The target is a protein-tyrosine-phosphatase from Acidithiobacillaceae.

Target sequence: MYKRRAHILFWHPSQPEKAQYAAQLAAELGGEWLIAKANSAEYLWPDLIIALDCDGIPDLERATHTQCKFWPVYSTDPENNLRERILGVIGGFRLLARLDQSTPPQA

Starting nanobody, numbered sequentially rather than by an antibody scheme: QLQLVESGGGLVQAGGSLRLSCTASGSTYSMGWFRQGPGKEREFVAVIYSSSGVTWYVDSVKGRFTISRDNAKNTLYLQMNSLKSEDTAVYYCAAKVPVRTFNYYWGKGTRVTVSS

In silico complex, binder last:
């Protein structure tokens, strides 16, 4: 298991229901790997901010380790598009946890 | 195997309203509506998460259509108001059961015709 669950903030500038939907889906798909929030002003909390259907986020203070991604949402099948992208992020966490298993057992 | 049964389609004048229903034979993770117009690809209309009630709509129907669910009856609704001729389509109920699947269970569809 990775050291702690990754903190993911889903954000949408004008349609909070899109961010809420994405956060709920992420929690259901990867509950042991992540904690998801939507449209929170806690920009120091996340490890990853995912901005939906836009190319910018508020110019607010963020933690130096925080990464930002921009995801377009397709109108033809947005649930499967979101699912595919979320599973890809979870796959990355699983890979990092596997690599971290080389840490000495005393840890 | 999950079964989905739609109803409520029909002929309606532009500006009118219809309510579609879809009854699921078992529990679902999410339910939604897709539609396919003449000569077009099937397109997403709306989805609702079964447990939380969170919803999402394609932009072209937002403000006119309302998706809802009666969890006790395993029944999904689509209230369609201010109908336009471009809303003419076969409307399909769709559902996911396991959260990790990309496959939908599909109903047979119910036809909506909006006359000008």
């Amino acid at each position: 298991m990775y050291k702690r669950r990754a903190h993911i903030l889903f954000w949408h500038p004008s349609q909070p229901e899109k961010a809420q939907y994405a956060a709920q889906l992420a929690a259901e798909l990867g509950g042991e790997w992540l904690i998801a929030k939507a449209n929170s002003a806690e920009y120091l909390w996340p490890d990853l901010i995912i901005a939906l259907d836009c190319d910018g986020i508020p110019d607010l203070e963020r933690a130096t380790h925080t990464q930002c991604k921009f995801w377009p949402v397709y109108s033809t099948d947005p649930e499967n598009n979101l699912r595919e992208r979320i599973l890809g992020v979870i796959g990355g966490f699983r890979l990092l946890a596997r690599l971290d298993q080389s840490t000495p057992p005393q840890a | 195997q999950l079964q989905l049964v739609e109803s409520g389609g029909g002929l309606v004048q532009a500006g009118g309203s219809l309510r579609l229903s879809c009854t699921a034979s078992g529990s679902t993770y999410s339910m939604g509506w897709f539609r396919q117009g003449p000569g077009k690809e099937r397109e997403f209309v709306a989805v609702i998460y079964s447990s939380s009630g969170v919803t999402w709509y394609v932009d072209s129907v937002k403000g006119r259509f309302t998706i809802s669910r009666d969890n006790a009856k395993n029944t999904l609704y689509l209230q369609m108001n201010s109908l336009k001729s471009e809303d003419t389509a076969v409307y399909y109920c769709a559902a996911k059961v396991p959260v990790r699947t990309f496959n939908y269970y599909w109903g047979k569809g119910t036809r909506v015709t909006v006359s000008s």

Every structure and binding outcome here is computed, not measured.

## Trial 1: V99W

Binder Val99 rests against target Glu28 and Leu29, and its backbone hydrogen-bonds to Arg83. What does swapping it for tryptophan do?

Prediction: The modelled interaction gets much weaker, and the starting design remains the baseline. No reliable pose emerges, but the indole may be too large to fit against this helix.

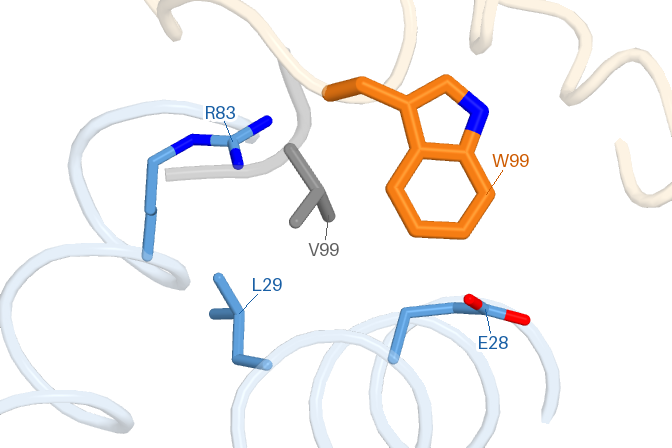
V99W overlaid on the baseline pose, with the old side chain gray, the new one orange, and target Glu28, Leu29 and Arg83 blue. Here and below, any dashes link polar atoms that lie close in one sampled model; the text follows the consensus of the predictions, so the two can differ.

## Trial 2: W56Y

Binder Trp56 sits among target Lys18, Tyr21, Val73, Pro78 and Leu82. How does tyrosine fare there?

Prediction: It comes out far behind, with no dependable placement. A smaller ring with a polar tip probably cannot cover this largely nonpolar patch.

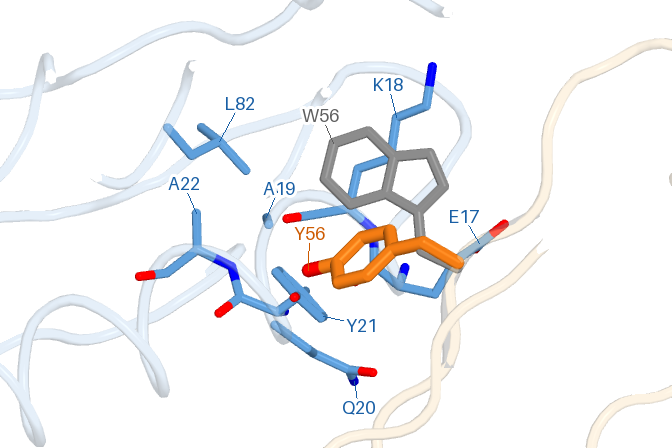
W56Y overlaid on the baseline pose, near target Lys18, Tyr21 and Leu82.

## Trial 3: S52G and T55P

Binder Ser52 hydrogen-bonds to target Gln24, while binder Thr55 only grazes target Glu17. What happens with glycine and proline in their places?

Prediction: The pair comes out ahead and becomes the baseline. Gly52 has no lasting contact, Pro55 brushes target Glu17 and Tyr21, and binder Val54 gains packing against Glu17. The swaps may reshape the loop favorably, though neither can be credited alone.

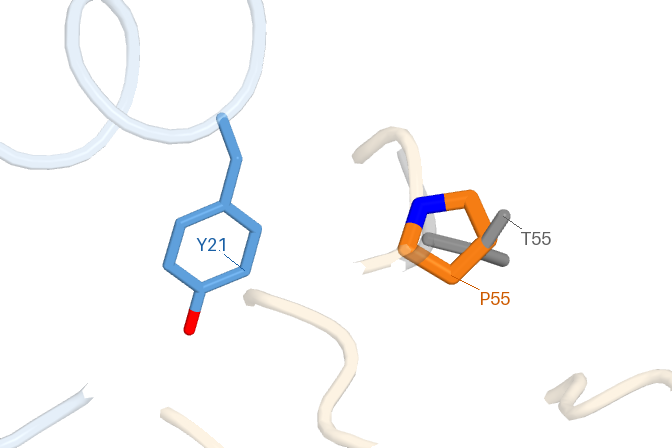
T55P beside target Tyr21.

## Trial 4: Y49F

Binder Tyr49 now lies against target Tyr21, Leu25 and Glu28. What follows from removing its hydroxyl?

Prediction: The modelled interaction gets stronger, and Y49F joins the baseline. Phe49 contacts target Tyr21, Gln24 and Leu25. Binder Ser51 and the Gly52 backbone gain hydrogen bonds to Gln24, and binder Tyr29 settles against Leu25. A nonpolar ring seems to seat better on this helix face.

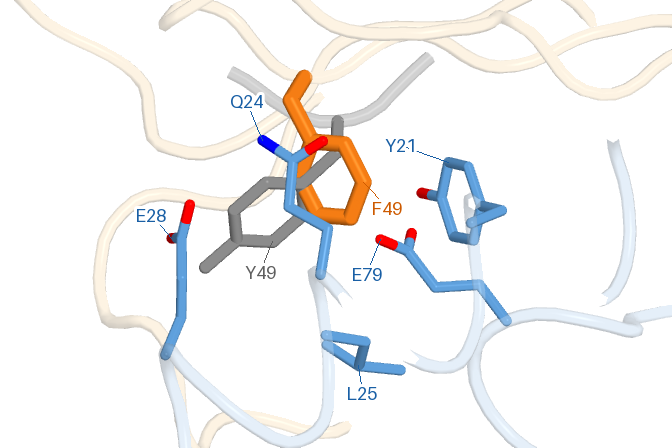
Y49F with target Tyr21, Gln24, Leu25 and Glu28.

## Trial 5: S30F and F49M

Binder Ser30 hydrogen-bonds to target Glu79, and binder Phe49 covers target Tyr21, Gln24 and Leu25. How do phenylalanine at 30 and methionine at 49 compare?

Prediction: They come out behind. Met49 keeps the same partners, while Phe30 packs against Glu79 without the hydrogen bond. Binder Lys96 gains a salt bridge to Glu79, but both it and binder Val99 lose packing. The missing hydroxyl or methionine's flexibility could be responsible.

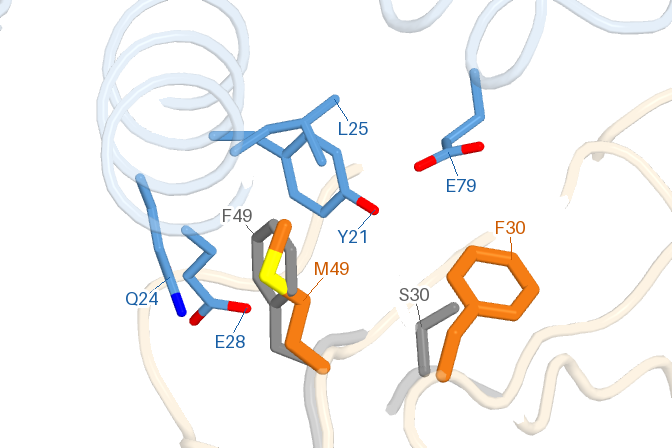
S30F and F49M with target Tyr21, Gln24, Leu25 and Glu79.

## Trial 6: F49N and V54T

Along one target helix, binder Phe49 touches Tyr21, Gln24 and Leu25, and binder Val54 touches Glu17 and Gln20. What if they become asparagine and threonine?

Prediction: The variant falls far behind and has no trustworthy pose. Added polarity probably undermines nonpolar packing, though each swap's share is unknown.

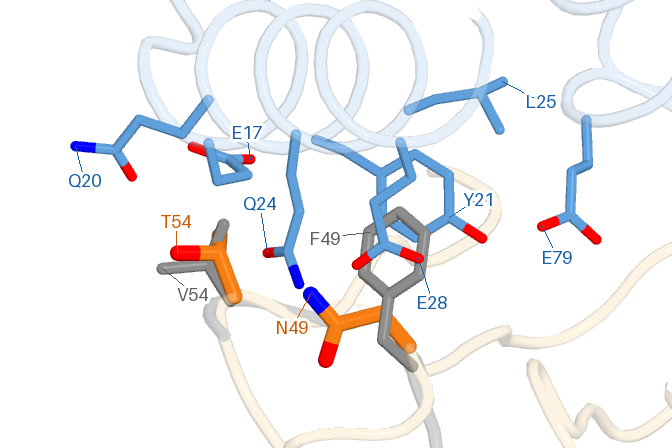
F49N and V54T overlaid on the baseline pose, with target Glu17, Gln20, Tyr21 and Leu25.

## Trial 7: W56M and F102N

Binder Trp56 fills the patch around target Tyr21 and Val73. Binder Phe102 lies along target Asn80, Arg83, Glu84 and Leu87, its backbone hydrogen-bonded to Asn80. What do methionine and asparagine do here?

Prediction: The modelled interaction gets weaker. Met56 keeps most of the patch, trading target Val73 for Glu79, while Asn102 retains only the Asn80 contacts. Binder Asp59 loses its salt bridge to target Lys18, and binder Lys96 loses packing. Reduced aromatic surface at either site is a likely cause.

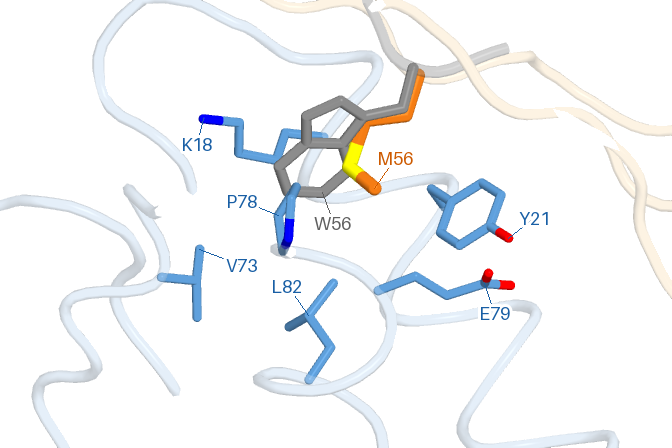
W56M with target Lys18, Tyr21, Val73, Pro78, Glu79 and Leu82.

## Trial 8: V47W and F49Y

Binder Val47 and Phe49 both touch target Tyr21, and Phe49 also meets Gln24 and Leu25. What results from tryptophan at 47 and tyrosine at 49?

Prediction: This design comes out far behind. Both residues keep their partners and reach target Glu79, Tyr49 through a hydrogen bond. Despite gains elsewhere, binder Ser30 and Gly52 lose their hydrogen bonds to Glu79 and Gln24, respectively. Reversing trial 4 probably explains part of the drop, and crowding by Trp47 may add to it.

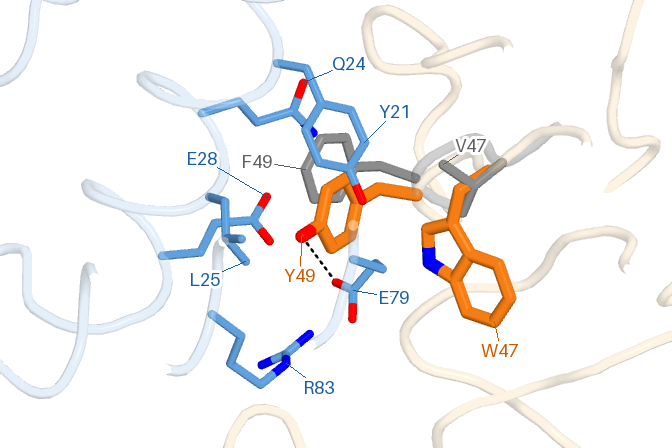
V47W and F49Y with target Tyr21, Gln24, Leu25 and Glu79.

## Trial 9: V99I

Binder Val99 meets target Glu28 and Leu29, with a backbone hydrogen bond to Arg83. Does isoleucine's extra carbon matter?

Prediction: The two designs come out about level, so the baseline keeps valine. Ile99 holds Leu29 and the backbone bond but leaves Glu28. The site apparently accepts slight growth, though not tryptophan's bulk.

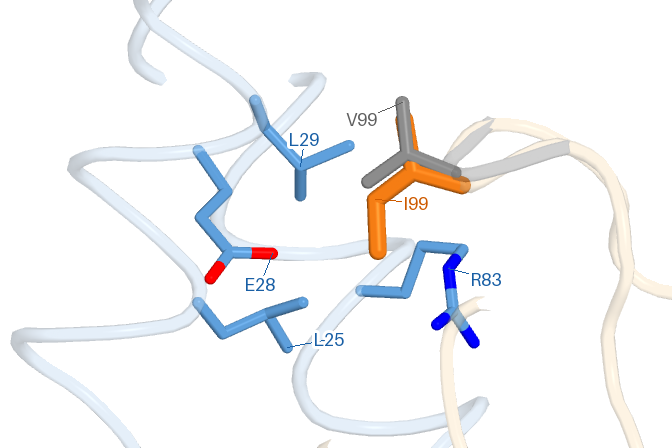
V99I with target Glu28, Leu29 and Arg83.

## Trial 10: F49Y and W56Y

Binder Phe49 and Trp56 share target Tyr21, the first extending to Leu25 and the second to Pro78 and Leu82. What if both become tyrosine?

Prediction: The modelled interaction gets far weaker, leaving no convincing pose. This agrees with trials 2 and 4, where tyrosine is the poorer option at each position separately.

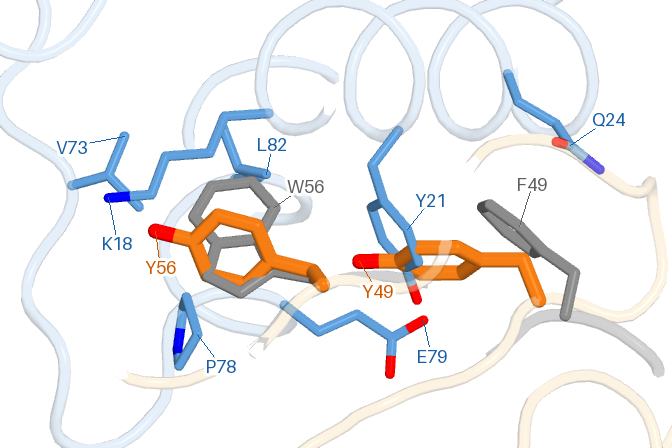
F49Y and W56Y overlaid on the baseline pose, with target Tyr21, Gln24, Pro78 and Leu82.

## Trial 11: K96F

Binder Lys96 lies against target Glu79 and Arg83 and hydrogen-bonds to Asn80, with its positive charge close to that of Arg83. How does an uncharged phenylalanine compare?

Prediction: It lands far behind, and the binder cannot be placed reliably. Losing the hydrogen bond and forcing a rigid ring into a polar site probably outweigh any relief from repulsion.

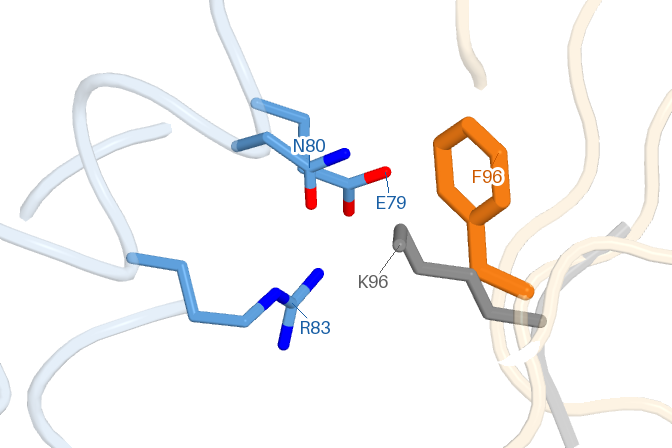
K96F overlaid on the baseline pose, with target Glu79, Asn80 and Arg83.

## Trial 12: F49S

The ring of binder Phe49 spans target Tyr21, Gln24 and Leu25. What is the effect of serine?

Prediction: A much weaker modelled interaction results, with no settled pose. This lone swap suggests that the helix face needs more nonpolar surface than serine offers.

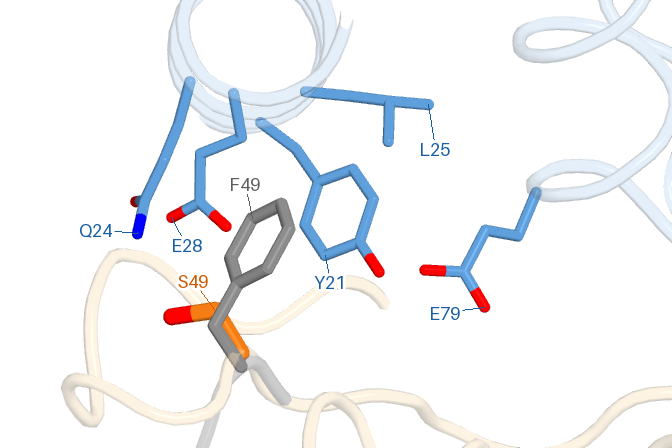
F49S overlaid on the baseline pose, with target Tyr21, Gln24 and Leu25.

## Trial 13: Y29W

Binder Tyr29 leans on target Leu25 and Glu28. What does the larger tryptophan do?

Prediction: The modelled interaction is essentially unchanged, and tyrosine stays. Trp29 touches only Glu28, while binder Phe49 and Arg100 gain contact with target Glu28 and Leu87, respectively. These shifts may cancel out.

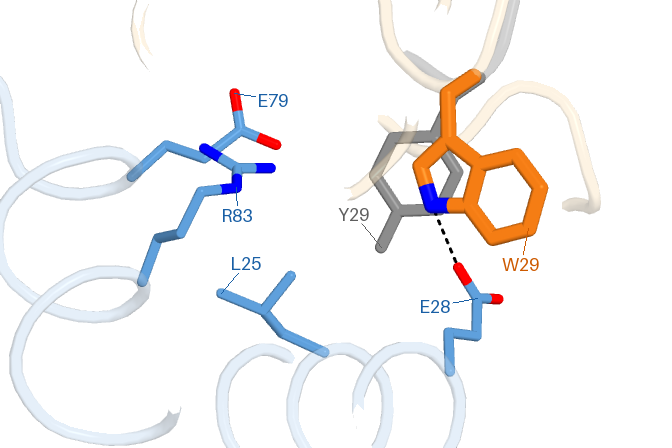
Y29W with target Leu25 and Glu28.

## Trial 14: K96I and Y104R

Binder Lys96 contacts target Glu79, Asn80 and Arg83. Binder Tyr104 hydrogen-bonds to target Asp77 and rests against it and Asn80. How do isoleucine at 96 and arginine at 104 fare?

Prediction: Together they come out far behind. Arg104 forms salt bridges with Asp77 and Glu79, but Ile96 touches only Glu79. Among other changes, Asn80 loses its hydrogen bonds to binder position 96 and the Phe102 backbone, which may outweigh the new charge pairing.

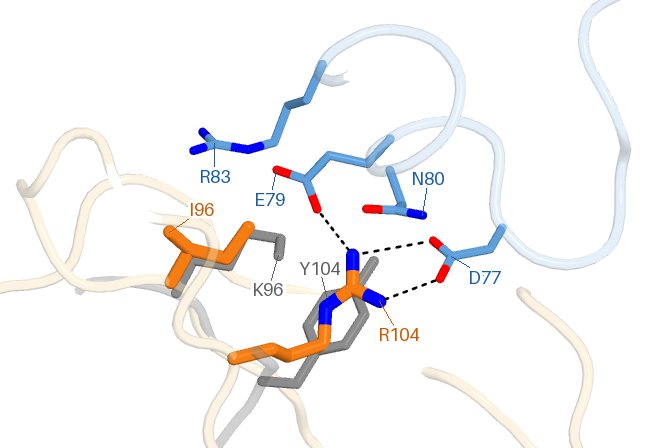
K96I and Y104R with target Asp77, Glu79, Asn80 and Arg83.

## Trial 15: F49W and V99F

Binder Phe49 sits on target Tyr21, Gln24 and Leu25, and binder Val99 on target Glu28 and Leu29. What happens when they grow to tryptophan and phenylalanine?

Prediction: The modelled interaction weakens sharply, and no credible pose remains. Crowding at 99 would echo trial 1, but either swap could contribute.

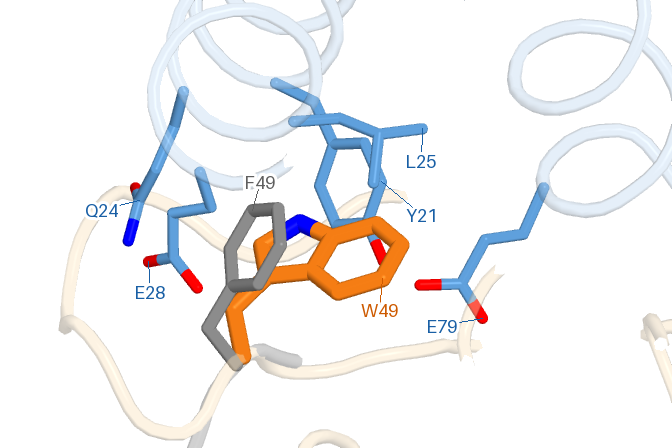
F49W overlaid on the baseline pose, with target Tyr21, Gln24, Leu25 and Glu28.

## Trial 16: P98T and Y104R

Binder Pro98 has no consistent target contact, while binder Tyr104 engages target Asp77 and Asn80. What comes of threonine at 98 with arginine at 104?

Prediction: The pair comes out ahead and forms the new baseline. Thr98 likewise finds no lasting partner, while Arg104 makes salt bridges with target Asp77 and Glu79. Binder Val54 gains packing against target Tyr21, and binder Lys62 a hydrogen bond to target Gln15. Charge pairing is a plausible reason, though removing proline may also help the loop. The contrast with trial 14 points to K96I as the likely liability there.

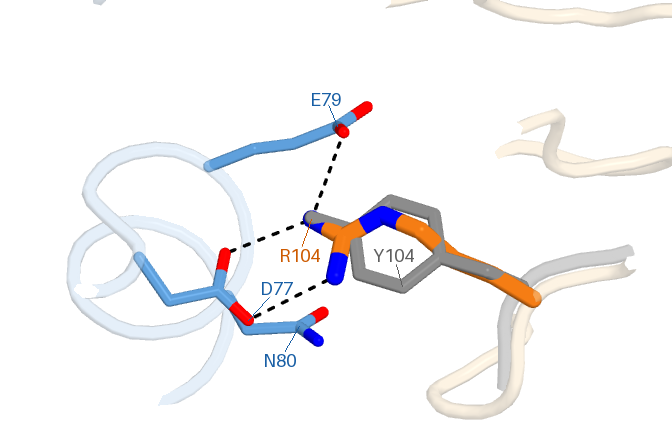
Y104R with target Asp77, Glu79 and Asn80.

## Trial 17: F49Y and K96L

Binder Phe49 contacts target Tyr21, Gln24 and Leu25. Binder Lys96 touches target Glu79 and hydrogen-bonds to Asn80, near Arg83. How do tyrosine and leucine compare?

Prediction: They come out far behind, without a reliable pose, and the baseline stands. The restored hydroxyl and the missing lysine amine may both contribute.

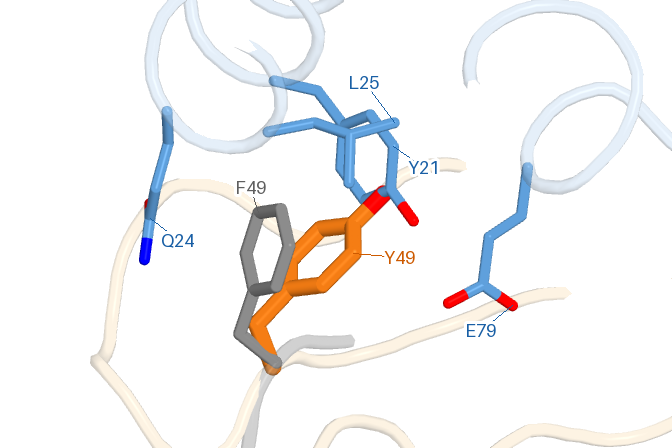
F49Y overlaid on the baseline pose, with target Tyr21, Gln24, Leu25 and Glu79.

## What the predictions favor

The trial 16 design is the best overall, far ahead of the start in the prediction. It carries Y49F, S52G, T55P, P98T and Y104R.

Final sequence: QLQLVESGGGLVQAGGSLRLSCTASGSTYSMGWFRQGPGKEREFVAVIFSSGGVPWYVDSVKGRFTISRDNAKNTLYLQMNSLKSEDTAVYYCAAKVTVRTFNRYWGKGTRVTVSS

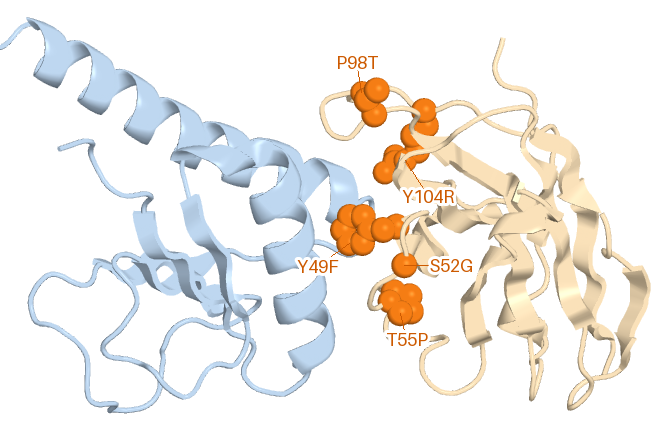
The final complex, with the target pale blue, the binder pale orange and side chains that differ from the start as orange spheres.

Around target Tyr21, Leu25 and Leu29, the predictions favor nonpolar binder side chains of fitting size: phenylalanine at 49, tryptophan at 56, and valine or isoleucine at 99. Binder position 29 accepts tyrosine or tryptophan, and Gly52 and Pro55 are favored as a pair.

Around target Asp77, Glu79 and Asn80, they favor polar and positive binder residues: lysine at 96, probably serine at 30, and arginine at 104 together with Thr98.

They argue against serine or tyrosine at 49, tyrosine at 56, tryptophan at 99 and nonpolar replacements for Lys96. Bulk at 30 or 47, polarity at 54 and loss of the Phe102 ring are also suspect, though these are tested only alongside other swaps.